# A helical minibinder against a YbhB/YbcL family protein

Our starting design was a 77-residue minibinder that laid two helices against a surface made mostly of loops. That surface belonged to our target, a YbhB/YbcL family Raf kinase inhibitor-like protein from an Actinomycetota bacterium.

The target sequence: MRRVGFSLLSVCLAVMTASCSTNDGRTMKAPGANQGESIAIVTTTSSPGADGNGSVMTVTAPWQAGAAIDPRYTCDGDNISPAVSWADGPANASAYAVILTDLDAPDFAHWTVANIDASATGLAEGDVSDLAAVAMNSDAKPAYTGPCPPAGSTHHYSLTVYALSQVLESQSGDPAPAMRAAIEGAAIESATSEFTFSR

The starting binder: GDGMSDDERERERELRELRRAYIAALNQLSEDFDEVYAALQASGGSAAEIEAAKKIKLALKAEARALYLALKREIEQ

Here is the predicted structure of the unmutated complex.
Amino acid sequence: MRRVGFSLLSVCLAVMTASCSTNDGRTMKAPGANQGESIAIVTTTSSPGADGNGSVMTVTAPWQAGAAIDPRYTCDGDNISPAVSWADGPANASAYAVILTDLDAPDFAHWTVANIDASATGLAEGDVSDLAAVAMNSDAKPAYTGPCPPAGSTHHYSLTVYALSQVLESQSGDPAPAMRAAIEGAAIESATSEFTFSR
Amino acid sequence: GDGMSDDERERERELRELRRAYIAALNQLSEDFDEVYAALQASGGSAAEIEAAKKIKLALKAEARALYLALKREIEQ
């Protein structure tokens, strides 16, 4: 059995030699907003991009801002992560992250995702990018767990997309508070969409 | 006493080193292109020039990712 010893130099050199032949930057991708998603979501508050182009990052999710989320994304339905897309991320974004927060129970970890590839314009429903890191949620799984407030209550949630200044050392299964701190410490721009869920 | 073979232990080490090298390469690309953006802005570069530089950075990161995945698969065999 042959072991391959790799050095940092070998990885860097191979990247440089392959870049021009496999990526045609001439193909402009349409904004990811029409990846089968037709729901128009109001843009949310975000920090202006550091790249100076004047654009503000936006997030699109399958709810109107402040409205109730469809139960399919919750414990009363399929408990599947919603599709999320974003546009106009800063030129200096090195990665993206997504955090779903219960504003009425902020210690409960629902969904914390880091190291989404810088070329990504969203996450499909029920999916994360294959190299992304997903923190442990409060059901002890490195995965999405959706809104599940106490019966008879209404909780308010936020879904925030972060553009990160760097790719983080975070790995799947890391504690959510640690991953959130790393995400927030590297954030250069964010966009938020809020929603509610009642049981 | 952890029950792992020397081969499994070495494979894990190689995977950790490869991941670290990949992250370092991505972050080095980001640092290099931050200097490019700053130089373009200081010289009055257009939004189109900044966008073109962003696309080049993303293409280089995509090549790094493809290489990383290929090397990772080779170690895991």

Along the binder's first helix, I23 and L26 rested against target V167, while N27 hydrogen-bonded to that valine's backbone. Binder R19 bonded to the backbone of target E169 and S170, binder S30 bonded to target S94, and binder Y22 leaned on target L131.

From the second helix, K54 and K57 met target A91, and L58 covered target A118 and S119. Binder R65 formed a salt bridge with target D130 and joined binder Y68 against target L131.

Every structure here, like every gain, loss or tie, came from computation rather than measurement. All mutations were made in the binder, each on the current lead, which at first was the starting design.

## Round 1: R65N

R65N was predicted to be very harmful. On the second helix, arginine had paired with target D130 and lain against target L131; with asparagine, the binder could not be placed with confidence. A short, neutral side chain probably supplied neither the reach nor the charge for this loop.

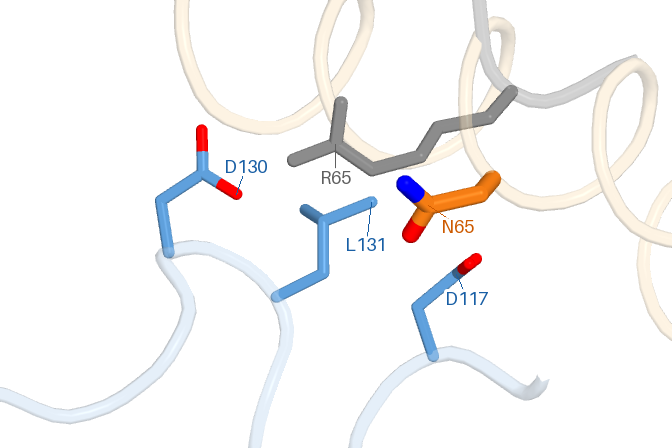
R65N is laid onto the earlier pose near target D117, D130 and L131, with the old side chain gray, the new one orange and target residues blue. Each close-up shows one of several predicted models, with close polar atoms joined by dashes; the discussion ignores those that don't recur across predictions.

## Round 2: N27F

N27F, on the first helix, was also predicted to do great harm. Asparagine had touched target Q166 and bonded to the backbone of target V167, whereas the variant had no reliable binding position. Phenylalanine's ring cannot make that hydrogen bond, and its bulk may have been hard to accommodate.

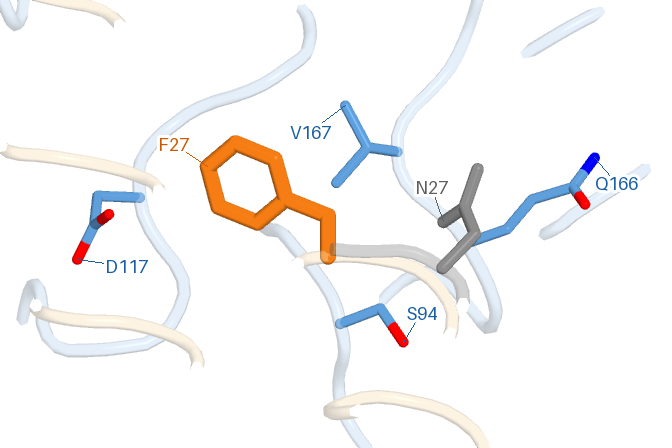
N27F is overlaid on the earlier pose beside target S94, D117, Q166 and V167.

## Round 3: L69S

The prediction for L69S was strongly harmful. This second-helix leucine had only grazed target L131, yet serine left the docking uncertain. So faint a contact hardly explained the loss, though leucine may also have supported the helix or the binder's own packing.

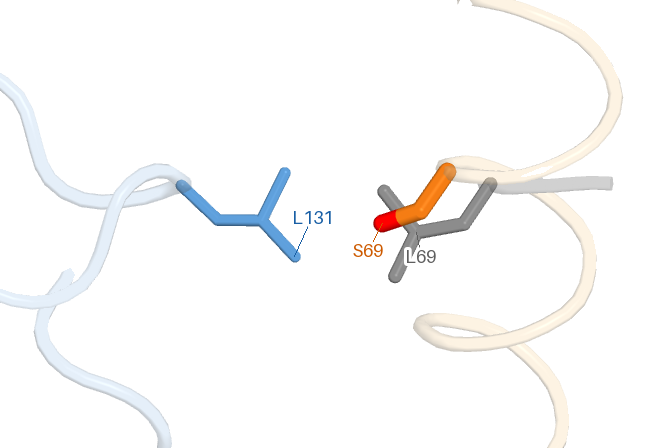
L69S is shown beside target L131.

## Round 4: L26F

L26F was predicted to be severely harmful. Leucine had fitted against target V167 from the first helix, and phenylalanine gave no convincing complex. Since both are hydrophobic, the likely problem was shape, with a broad, rigid ring occupying a space suited to leucine.

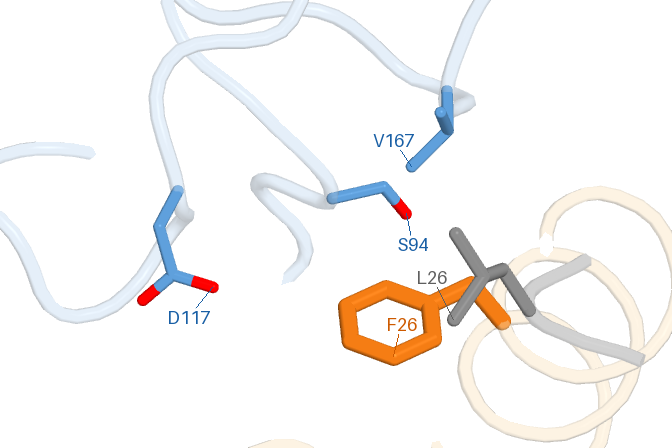
L26F appears with target S94, D117 and V167.

## Round 5: N27K

Back at position 27, N27K came out as very harmful in the prediction. No dependable arrangement replaced asparagine's contacts with target Q166 and V167. Lysine can donate hydrogen bonds, but its longer chain probably could not reproduce the geometry of a compact amide.

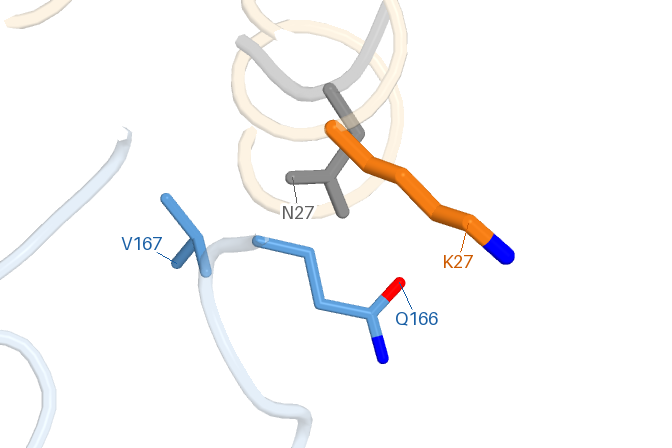
N27K is superimposed on the earlier pose next to target Q166 and V167.

## Round 6: A59N

A59N was predicted to be harmful, though less so than the preceding mutations. The second-helix alanine had made no consistent contact with the target. With asparagine, the binder shifted, and the new side chain brushed target S21 through D24. Those glancing contacts apparently did not repay the cost of the change.

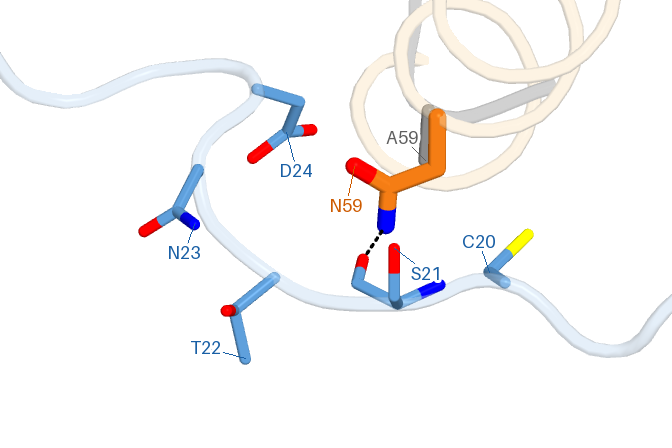
A59N is shown near target C20, S21, T22, N23 and D24.

## Round 7: A59Y

At the same position, A59Y was predicted to be highly harmful. Alanine had no lasting target contact to lose, yet tyrosine left the binder's placement unresolved. With both an amide and an aromatic ring faring worse, small size seemed to matter here.

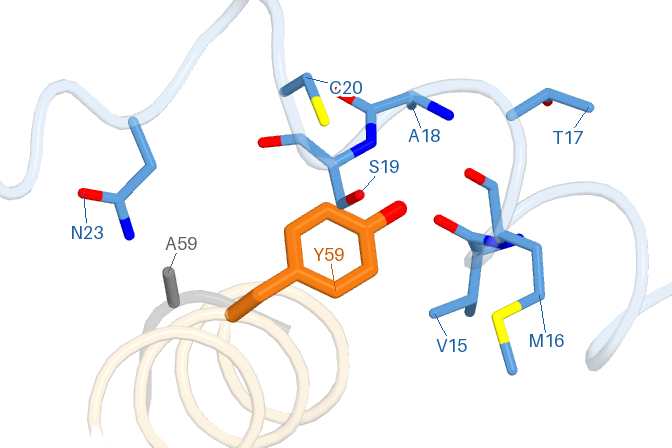
A59Y is laid onto the earlier pose alongside target V15 through C20 and N23.

## Round 8: L18G

Great harm was predicted for L18G. This first-helix leucine had no regular partner on the target, so the contacts did not explain why the variant lacked a credible docking. Glycine favors flexibility and has no side chain to bury, which may have loosened the binder itself.

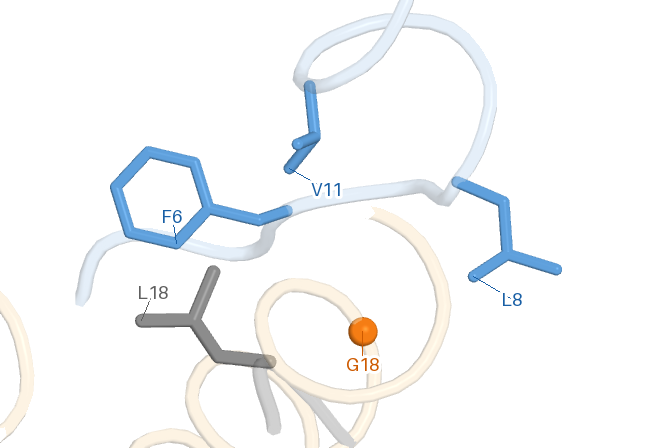
L18G is overlaid on the earlier pose with target F6, L8 and V11.

## Round 9: N27R

N27R was predicted to be very harmful. Where asparagine had gripped the backbone of target V167, arginine yielded no trustworthy complex. Phenylalanine, lysine and arginine had now all fared badly, suggesting that this site called for a short side chain with well-placed hydrogen-bonding groups.

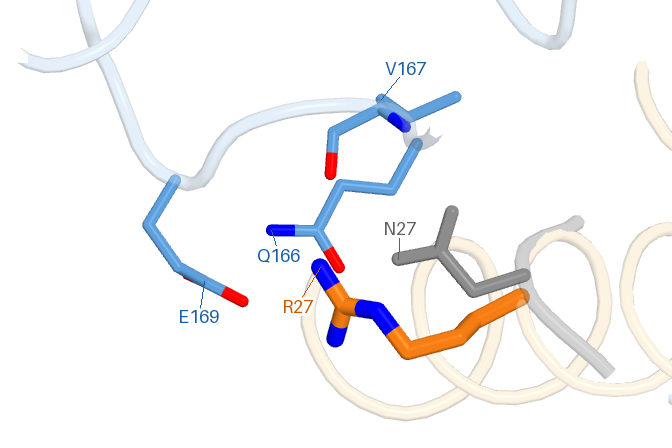
N27R is superimposed on the earlier pose near target Q166, V167 and E169.

## Round 10: D34I

For D34I, too, the predicted effect was severely harmful. The first-helix aspartate had only skimmed target N92, and isoleucine left the binding mode in doubt. A hydrophobic, branched residue may have suited this spot poorly, but the contacts offered no firm explanation.

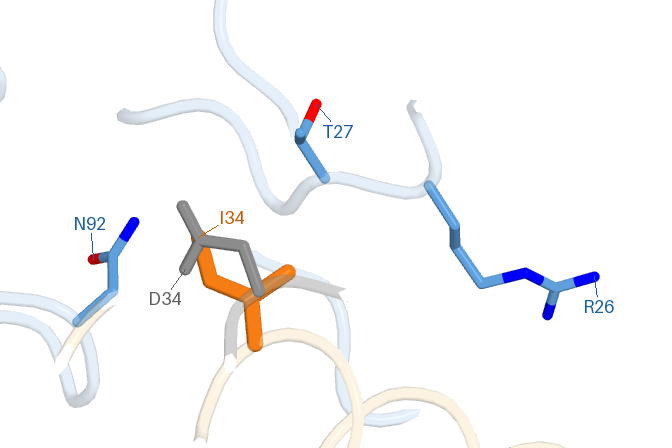
D34I appears with target R26, T27 and N92.

## Round 11: Y37E

Y37E was predicted to be strongly harmful. Tyrosine had lightly touched target A91 from the first helix; with glutamate, no clear docking emerged. Trading an aromatic surface for a negative charge beside a nonpolar residue was one plausible cause. The starting design was still the current lead.

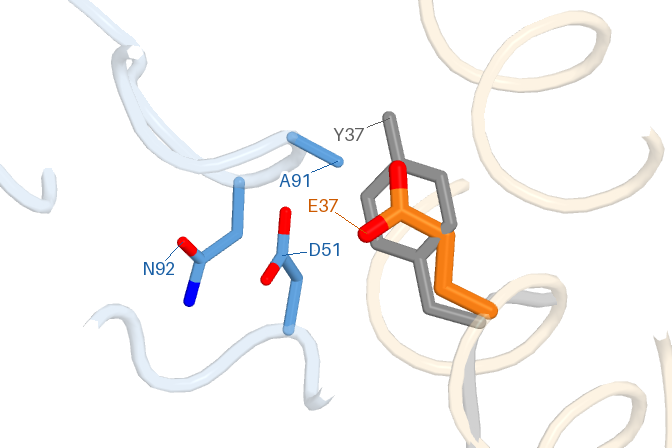
Y37E is laid onto the earlier pose beside target D51, A91 and N92.

## Round 12: K54R

K54R was predicted to be very helpful, and this variant became the current lead. Like lysine, arginine rested against target A91 from the second helix. The binder shifted, however, and its Y22 lost contact with target L131.

Arginine kept the positive charge while offering a broader, flatter tip, which may have settled better against the loop. Because its partner was unchanged, the contacts alone did not account for so large a gain.

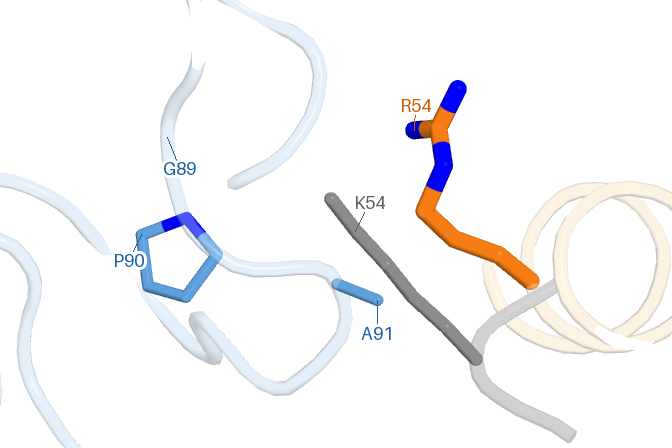
K54R is shown against target G89, P90 and A91.

## Round 13: I23H

Added on top of K54R, I23H was predicted to be highly harmful and was not kept. In the current lead, this first-helix isoleucine nestled against target V167 and E169. Histidine produced no reliable placement, probably because a polar ring was a poor substitute for hydrocarbon against the valine.

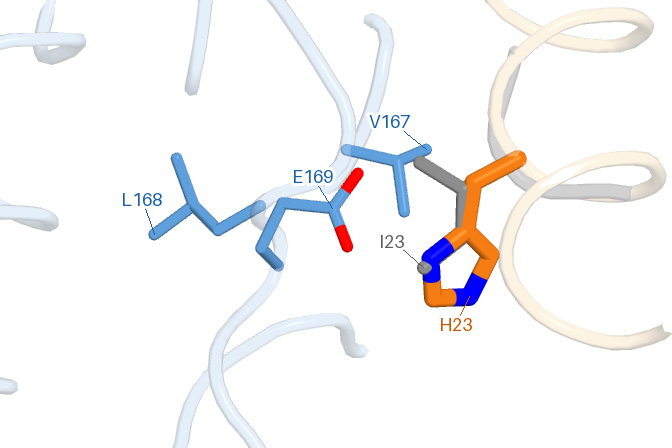
I23H is overlaid on the earlier pose with target V167, L168 and E169.

## Round 14: R13F

R13F was predicted to be harmless, with no clear benefit either. The first-helix arginine had no persistent target contact, and phenylalanine just grazed target R3 as the binder shifted. The position seemed peripheral, and the current lead kept its arginine.

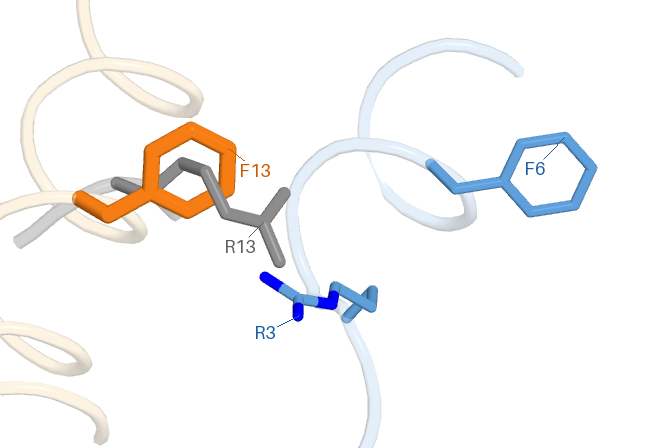
R13F appears near target R3 and F6.

## Round 15: R65K

The prediction for R65K was helpful, and the mutation joined K54R in the current lead. Lysine preserved the salt bridge to target D130 and the contact with target L131, and it added a salt bridge to target D117. The binder shifted, and its Y22 returned to target L131.

Lysine's compact charged tip may have sat well between the aspartates. Set beside R65N, this suggested that the site rewarded a long, positively charged side chain.

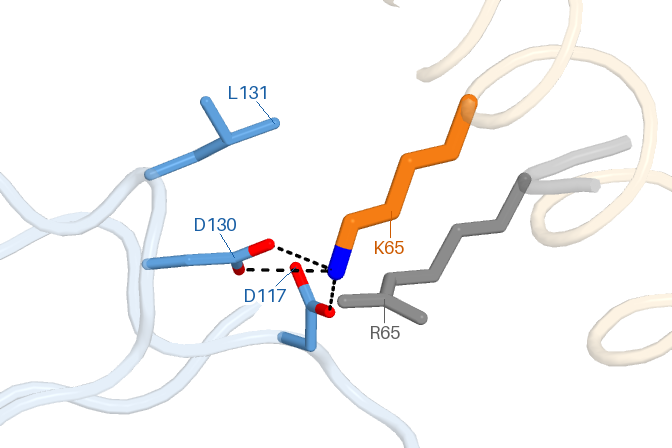
R65K is shown with target D117, D130 and L131.

## What this target wants from a binder

The best design overall carried K54R and R65K. It ranked far above the start, and its interface was predicted with confidence.

Its sequence: GDGMSDDERERERELRELRRAYIAALNQLSEDFDEVYAALQASGGSAAEIEAARKIKLALKAEAKALYLALKREIEQ

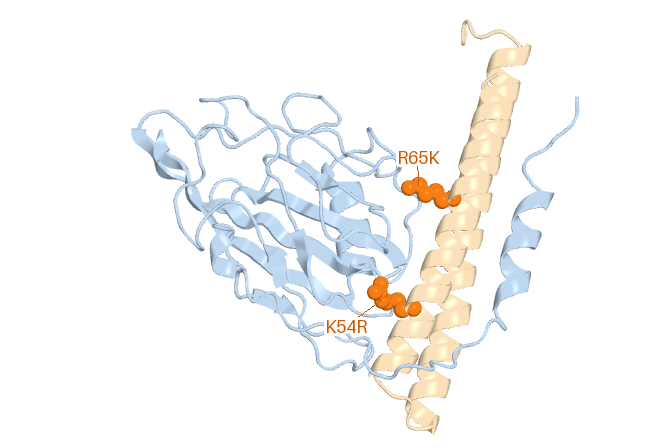
The final complex shows the target in pale blue and the binder in pale orange, with the K54R and R65K side chains as orange spheres.

On the first helix, the predictions favored aliphatic side chains at 23 and 26 against target V167, with asparagine at 27 bonding to its backbone. Binder R19 and S30 supplied further hydrogen bonds, although neither was varied.

On the second helix, they favored arginine at 54 against target A91, but lysine at 65 beside target D117 and D130, so equal charge did not make these side chains interchangeable. Binder Y22, Y68 and L69 gathered around target L131, while the untested binder K57 and L58 held the loops around target A91 and A118.

The predictions argued against rings at 23 and 26, bulky or long residues at 27, larger residues at 59, and a short, neutral residue at 65. They also favored keeping binder L18, D34, Y37 and L69, which had touched the target little or not at all at the start. Having little contact with the target did not make a residue safe to replace.